The target was a DUF4365 domain-containing protein.

Target sequence: MTTYKRGSSWPNEGFVQAAVEAFFRGSGFEIEKHKTIDVVCSHMKTGDQWRVEAKGLTTAVGLDFRTGLGQLVQGMNEQSMHYGLAVPDIPQFRRQVQAVPSWVAEKLRIHWLYVREDGSVNVETAWSDHSRDTDTAQRASGRPMRADHATSDLDVD

Starting minibinder sequence: SMSVGDIVDDILDEDLLKFIEVRIKGDKNAKEKLKKYAREMLEKLIKAYKENIDSLNKEELKKLLEEVRILKRDYPGLKEEELDEVEREIKKKL

In silico complex, binder last:
């Protein structure tokens, strides 16, 4: 038996990874095969590069999230690289993300990629980008997903 | 007393804080430190698993089995023989 394989149906990791790959392909990125990183891609025109770890729902969500975040942090070694952690958009993972201090997510520039059952991907960040390409959903709501909001929720336990 | 799940979460959180600190500070020896911390984390997890296997019910053992499999996937090449041993012990109890 070789690598641990996760299912391809919602909300398993295979579904999440496939949805993220489709999201980036639809945005002009080329997906590259990598031995240890779930999604590696580069934008064919801008050269923007992303590395994303994908997680699905298991009986061990807490460990799976923490090891995914640890793997992501462990692989951060390039200034121009964009980093993300992709998870099913379900309460179990929303709670895990909320437990991460937003100032940490902001400092490390971690993108949260929430994958929905229909395969769509919502990208959320702990910081507000003052450029024109800031997440449109966040601007339309008038409420940025900022570190100070997430920081105030750190000790909800 | 703490459950094995609480112990595991604490070990992972401590290691994650070390990872985060290394990356925020921009340590030139970051790669070696992160690998060292990952090994130390795995050593602590393996110890916690071994110490608690005999006291766990089937549902708890199934969760630990999933956790060991995730660790082997996410940290390939680190403590593989020890993790294989823990996996075998869990399977014998199931």
């Amino acid at each position: 038996m070789t690598t641990y394989k996760r299912g391809s149906s919602w909300p398993n990791e295979g579904f999440v990874q496939a949805a993220v790959e489709a999201f980036f392909r639809g945005s002009g990125f080329e997906i590259e095969k990598h031995k240890t990183i779930d999604v590696v891609c580069s934008h064919m025109k801008t050269g923007d590069q992303w590395r994303v770890e994908a997680k699905g729902l298991t009986t061990a969500v807490g460990l799976d999230f923490r090891t995914g975040l640890g793997q992501l942090v462990q692989g951060m070694n390039e200034q121009s690289m964009h980093y993300g952690l992709a998870v099913p958009d379900i309460p179990q993972f929303r709670r895990q993300v909320q437990a991460v201090p937003s100032w940490v997510a902001e400092k490390l520039r971690i993108h949260w990629l929430y994958v929905r059952e229909d395969g769509s991907v919502n990208v959320e960040t702990a910081w507000s980008d003052h450029s024109r390409d800031t997440d449109t959903a966040q601007r339309a709501s008038g409420r940025p997903m900022r570190a100070d909001h997430a920081t105030s929720d750190l000790d909800v336990d | 007393s703490m459950s094995v799940g609480d112990i595991v979460d604490d070990i992972l959180d401590e290691d994650l804080l070390k990872f985060i600190e290394v990356r925020i500070k921009g340590d030139k020896n970051a790669k070696e430190k992160l690998k060292k911390y990952a090994r130390e984390m795995l050593e602590k997890l393996i110890k916690a698993y071994k110490e608690n296997i005999d006291s766990l019910n089937k549902e708890e053992l199934k969760k630990l089995l999933e956790e060991v499999r995730i660790l082997k996937r996410d940290y390939p090449g680190l403590k593989e023989e020890e993790l294989d041993e823990v996996e075998r012990e869990i399977k014998k109890k199931l």

All structures and binding effects described here were computed, not measured.

## Mutant 1

The first mutant changed binder Asp9 to Thr, Glu67 to Gln and Tyr75 to Leu. Asp9 had formed a salt bridge with target Arg66, Glu67 had rested against target Ala60 and Leu63, and Tyr75 against target Thr67. The mutant scored far below the starting sequence, which remained the working design. No reliable binding pose emerged, so new contacts could not be read; losing the salt bridge may have contributed.

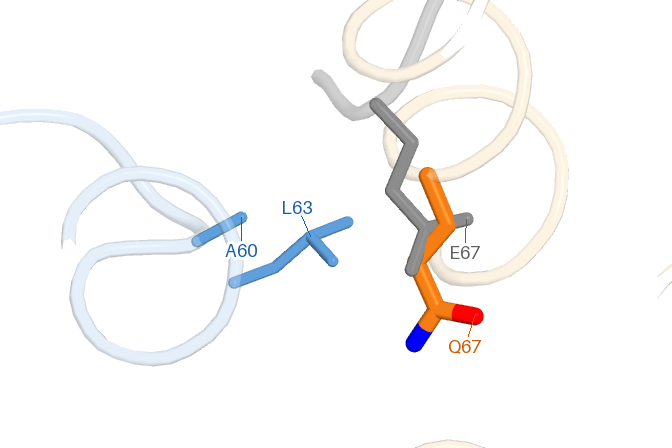
Binder Glu67 to Gln beside target Ala60 and Leu63, with the old side chain gray, the new one orange and target residues blue. Dashes in these pictures mark polar contacts in a single prediction; the text counts only contacts that most of the models share.

## Mutant 2

Leu12 to Lys, Arg23 to Trp, Glu67 to Ala and Asp74 to Glu came together. Leu12 had touched target Leu63 and Arg66, Arg23 had hydrogen-bonded to the target backbone, and Asp74 had paired with target Lys55. This mutant was predicted to bind far worse. Its placement was uncertain, but a charged lysine plausibly suited target Leu63 poorly.

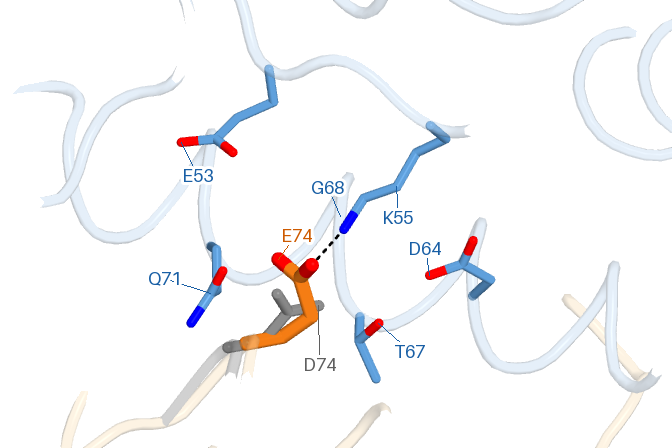
Binder Asp74 to Glu near target Lys55, Asp64, Thr67 and Gln71.

## Mutant 3

The mutations were Asp9 to Tyr, Leu12 to Phe, Ile24 to Val and Glu66 to His. Ile24 had contacted target Lys107, and Glu66 target Thr58. The combination scored far below the working design, without a dependable pose. The aromatic rings may have crowded target Arg66.

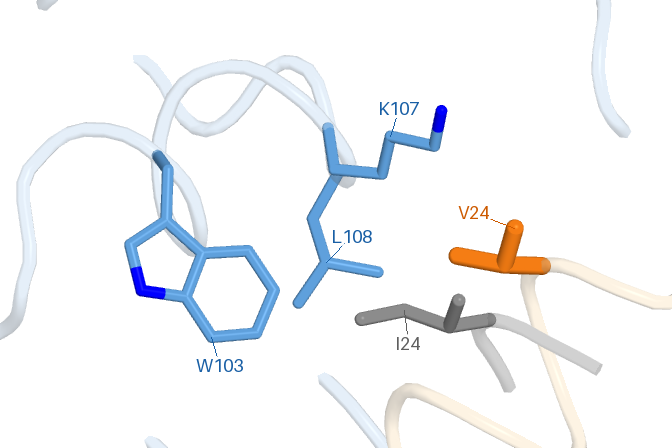
Binder Ile24 to Val near target Trp103, Lys107 and Leu108.

## Mutant 4

Arg23 to Ile accompanied Arg73 to His and Tyr75 to Trp. Arg23 had bonded to the backbone of target Val73, Gln74 and Met76; Arg73 had touched target Tyr4 and paired with target Glu13. Predicted binding was far worse, and the geometry unresolved. Isoleucine's side chain cannot donate hydrogen bonds, which offered one possible explanation.

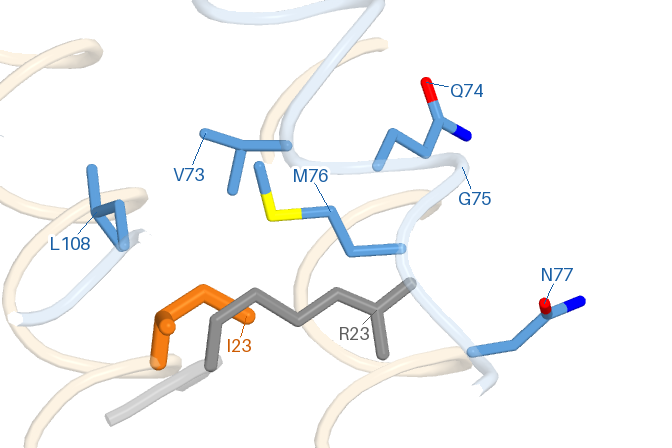
Binder Arg23 to Ile near target Val73, Gln74 and Met76.

## Mutant 5

This mutant combined Leu12 to Pro, Glu67 to Leu, Asp74 to Pro and Tyr75 to Trp. Leu12 and Glu67 had shared target Leu63, while Asp74 had hydrogen-bonded to target Thr67. It scored far below the working design and could not be placed reliably. Proline lacks a backbone amide hydrogen and may have disrupted the binder's first and third helices.

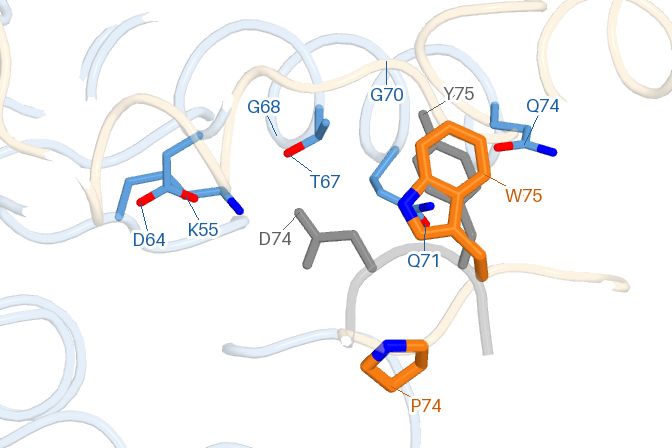
Binder Asp74 to Pro and Tyr75 to Trp, overlaid on the earlier pose near target Thr67 and Gln71.

## Mutant 6

Asp9 to Val, Leu16 to Phe and Arg23 to Leu all lay in the first helix, where Leu16 had met target Leu69. The mutant was predicted to bind far worse. With no trustworthy pose, one could only infer that hydrophobic side chains substituted poorly for the polar contacts.

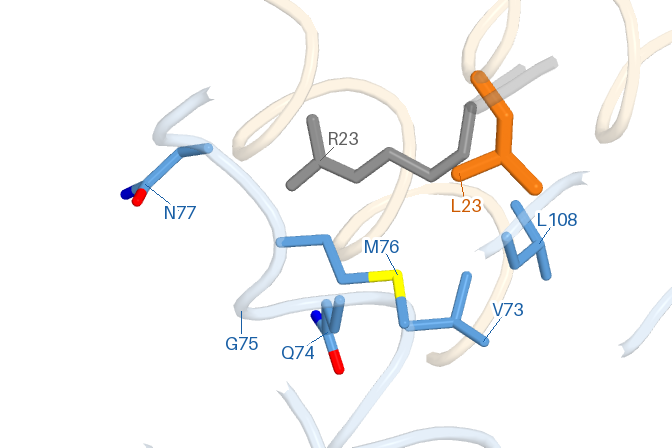
Binder Arg23 to Leu, overlaid on the earlier pose near target Val73 and Met76.

## Mutant 7

Next came Leu12 to Phe, Ile20 to Leu, Arg23 to Met and Glu67 to Asn. Ile20 had nestled against target Val104 and Leu108. The result scored far below the working design, its contacts undetermined. Methionine kept a long side chain but lacked arginine's hydrogen-bond donors, a possible cost.

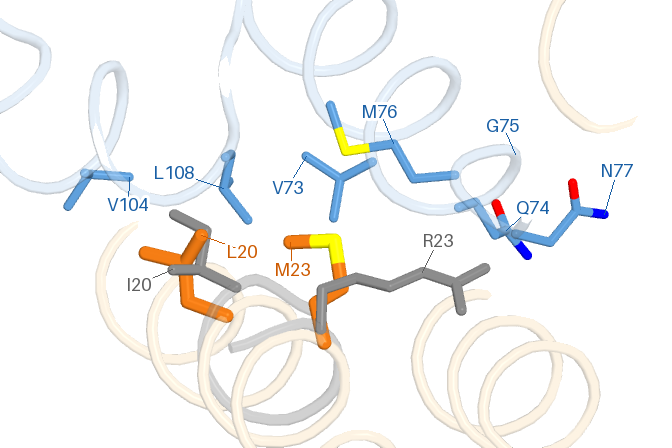
Binder Arg23 to Met and Ile20 to Leu, overlaid on the earlier pose near target Val73, Val104 and Leu108.

## Mutant 8

Asp9 to Asn and Leu12 to Lys altered neighbors of target Arg66, while Lys63 to Glu replaced a residue that had grazed target Thr59 and Ala60. Binding was predicted to be far worse, with no settled arrangement. Removing an acid and adding a lysine may have repelled target Arg66.

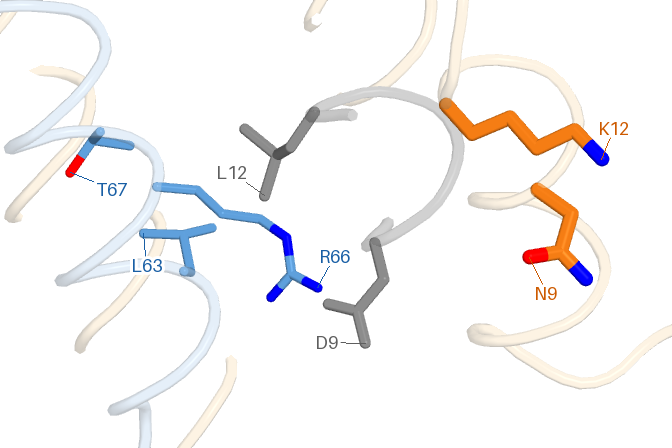
Binder Leu12 to Lys and Asp9 to Asn, overlaid on the earlier pose near target Leu63 and Arg66.

## Mutant 9

Phe19 to Val joined Ile24 to Gln and Tyr75 to His. Phe19 had lain over target Gly70 and Gln74. This set scored far below the working design and gave no credible pose. Valine was perhaps too small to cover the surface that glycine leaves open.

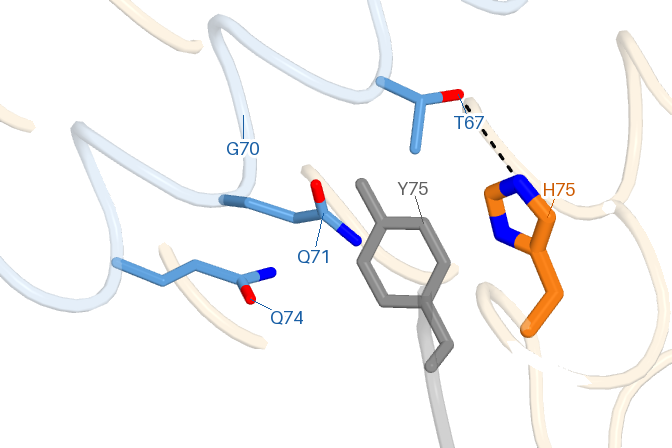
Binder Tyr75 to His near target Thr67, Gly70 and Gln71.

## Mutant 10

Asp9 to Glu, Leu16 to Tyr and Arg23 to Tyr changed partners of target Arg66, Leu69 and Val73, respectively. The mutant was predicted to bind far worse, and its position was unclear. Keeping an acid at position 9 was not sufficient; its extra length or either bulky tyrosine could have interfered.

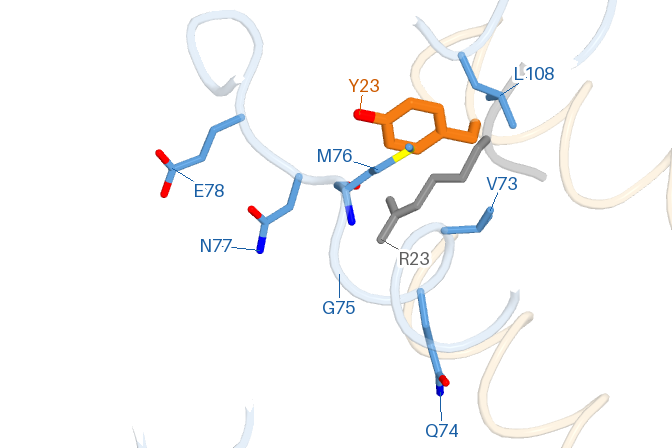
Binder Arg23 to Tyr, overlaid on the earlier pose near target Val73, Met76 and Asn77.

## Mutant 11

The mutations were Asp9 to Tyr, Tyr49 to Phe, Arg69 to Phe and Ile70 to Met. Ile70 had pressed against target Leu63 and Asp64, Tyr49 had brushed that leucine, and Arg69 had no regular partner. The mutant scored far below the working design. Lacking a reliable pose, it left the cause open.

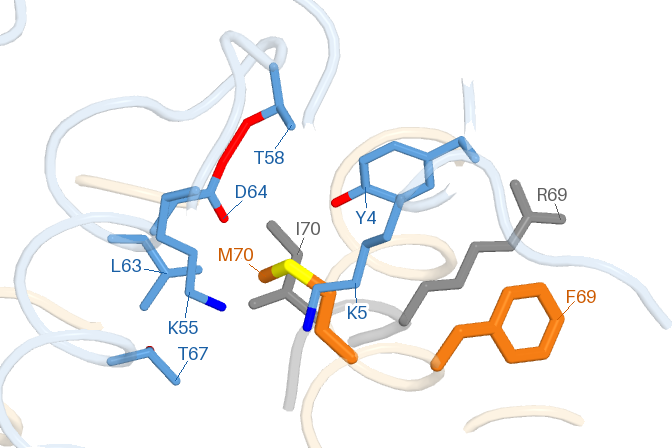
Binder Ile70 to Met and Arg69 to Phe near target Tyr4, Leu63 and Asp64.

## Mutant 12

Lys63 to Gly and Arg69 to Gln affected peripheral residues, while Tyr75 to Glu replaced the loop residue on target Thr67. Predicted binding was far worse, with no convincing placement. Losing the ring may have cost packing, and glycine may have loosened the third helix.

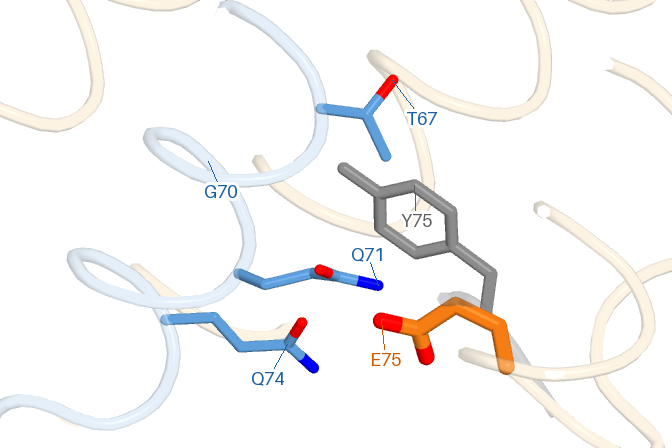
Binder Tyr75 to Glu near target Thr67 and Gln71.

## Mutant 13

This mutant carried Asp15 to Gly, Arg23 to Lys, Ala38 to Ser and Tyr75 to Phe. Asp15 had no persistent target contact, Arg23 had held the target backbone, Ala38 had skimmed target Gln74, and Tyr75 had covered target Thr67. It scored above the working design and replaced it, with all four mutations carried forward.

Lys23 hydrogen-bonded to the backbone of target Gln74 and Met76, and Ser38, in the second helix, bonded to target Gln74. Phe75 kept the contact with target Thr67, Leu16 gained one with target Arg66, and Gly15 stayed uninvolved. Lysine apparently preserved a donor suited to backbone carbonyls, while the tyrosine hydroxyl seemed dispensable. No single mutation could be credited.

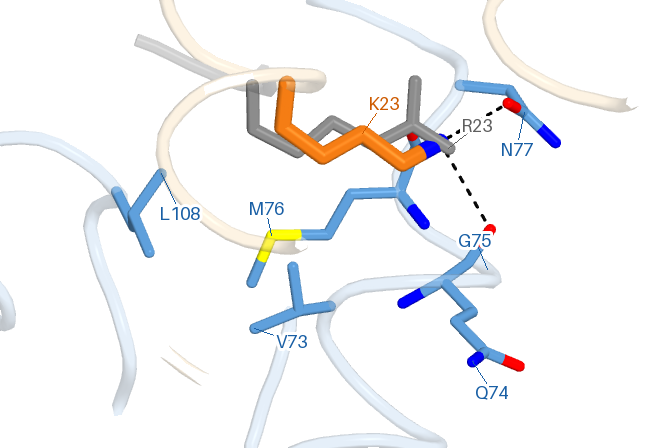
Binder Arg23 to Lys near target Val73, Gln74 and Met76.

## Mutant 14

Phe19 to Leu, Ile24 to Tyr and Glu67 to Lys followed. Phe19 had touched target Gly70, Ile24 target Lys107, and Glu67 target Ala60 and Leu63. The mutant scored far below the new working design. Its pose was unreliable, leaving altered packing and the charge reversal as possible causes.

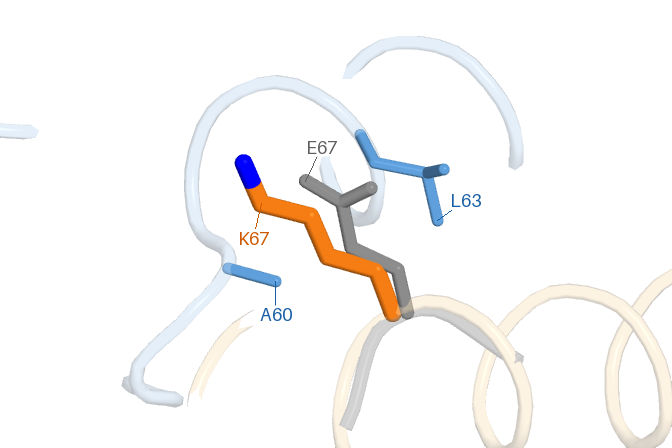
Binder Glu67 to Lys, overlaid on the earlier pose near target Ala60 and Leu63.

## Mutant 15

Leu12 to Lys and Phe19 to Arg replaced hydrophobic contacts, and Asp74 to Asn replaced the partner of target Lys55. This mutant was predicted to bind far worse, with no clear binding geometry. The added positive charge probably sat poorly near target Leu63 and Arg66.

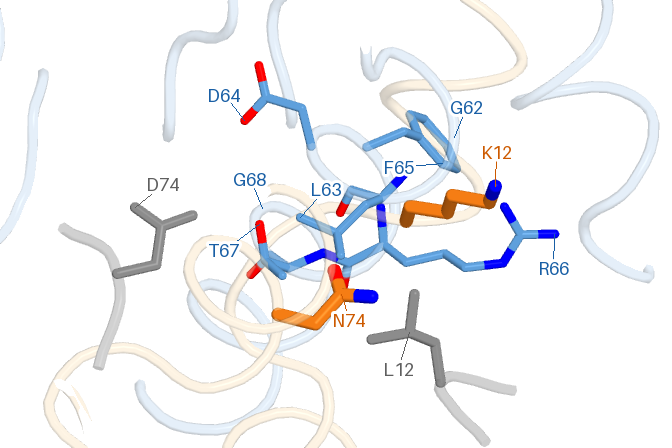
Binder Asp74 to Asn and Leu12 to Lys, overlaid on the earlier pose near target Leu63, Arg66 and Thr67.

## Mutant 16

Leu12 to Pro, Asp13 to Glu and Phe19 to Glu altered the first helix, where Asp13 had made a salt bridge with target Arg66. The trio scored far below the working design. New contacts were indeterminate, but a distorted helix or the lost ring could have been responsible.

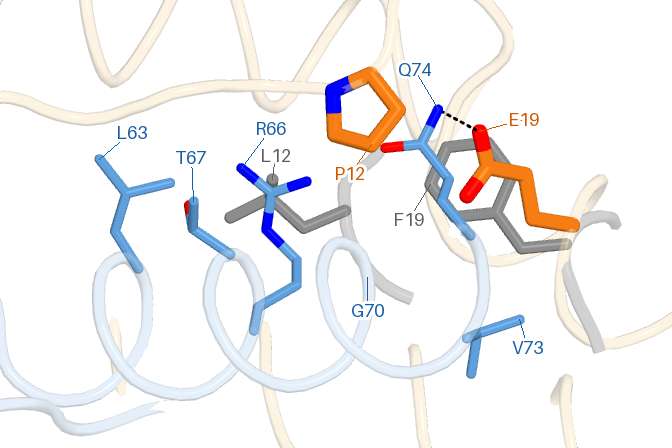
Binder Phe19 to Glu and Leu12 to Pro near target Leu63, Arg66 and Gly70.

## Mutant 17

Leu12 to Phe came with Ser38 to Phe, Lys62 to Leu and Leu71 to Tyr. Both original leucines had touched target Leu63, Ser38 had bonded to target Gln74, and Lys62 had no lasting contact. Binding was predicted to be far worse. No secure pose was found; the larger rings may have overfilled the interface.

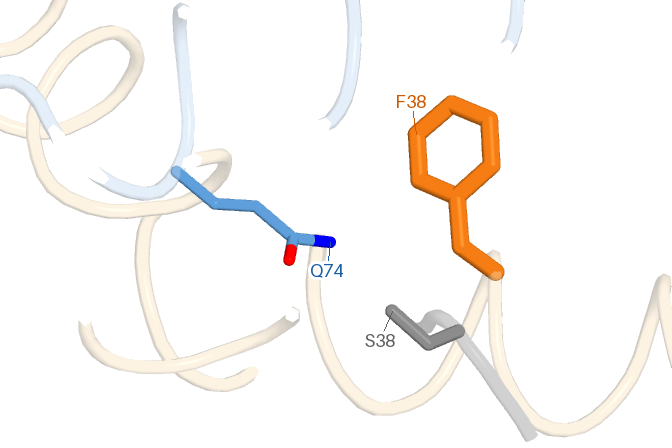
Binder Ser38 to Phe, overlaid on the earlier pose near target Gln74.

## Mutant 18

The mutations were Leu34 to Asn, Lys63 to Tyr and Lys92 to Glu. Leu34 had touched target Gln74, Lys63 target Ala60, and Lys92 nothing on the target consistently. The mutant was predicted to bind better and became the working design.

Tyr63 lay against target Thr59 and Ala60, Asn34 still met target Gln74, and Glu92 found no steady partner. Lys23 shifted a backbone hydrogen bond from target Gln74 to Val73. Ser38 lost its bond to target Gln74, and Glu67 its contact with target Ala60. The broad tyrosine ring may have covered the target loop better, although its effect was not isolated.

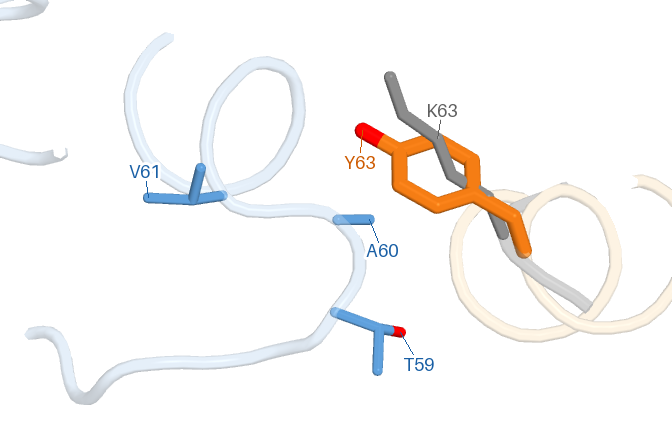
Binder Lys63 to Tyr near target Thr59, Ala60 and Val61.

## What the predictions favored

The best design overall was Mutant 18, which also retained the mutations of Mutant 13.

Final sequence: SMSVGDIVDDILDEGLLKFIEVKIKGDKNAKEKNKKYSREMLEKLIKAYKENIDSLNKEELKYLLEEVRILKRDFPGLKEEELDEVEREIKEKL

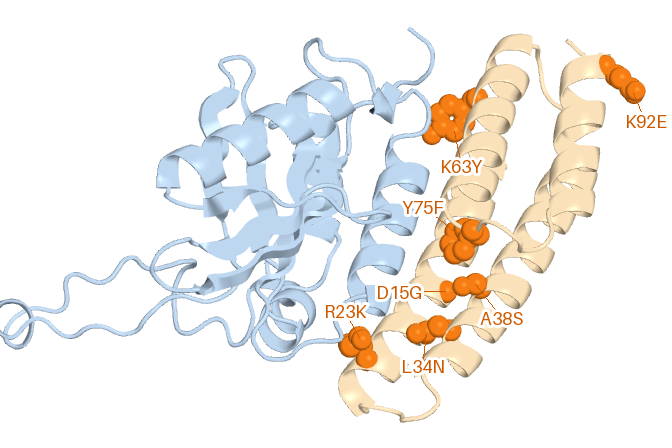
The final complex, with the target pale blue, the binder pale orange and side chains that differ from the start shown as orange spheres.

In this confidently modelled interface, the predictions favored acids at binder positions 9 and 13, facing target Arg66. They favored hydrophobic side chains along the same helix: Leu12 on target Leu63, Leu16 on target Leu69, Phe19 on target Gln74, and Ile20 and Ile24 around target Leu108. Position 23 suited a long, positive hydrogen-bond donor, Lys or Arg, reaching the target backbone at Val73 and Met76.

On the third helix, binder Glu67, Ile70 and Leu71 gathered around target Leu63, and Asp74 hydrogen-bonded to target Thr67. The favored design flanked these with aromatic rings, Tyr63 and Phe75.

The predictions disfavored combinations containing helical prolines, charges at binder positions 12 or 19, larger rings replacing interface leucines, or uncharged residues at position 23. Every mutant changed several residues, so these preferences remained inferences from combinations.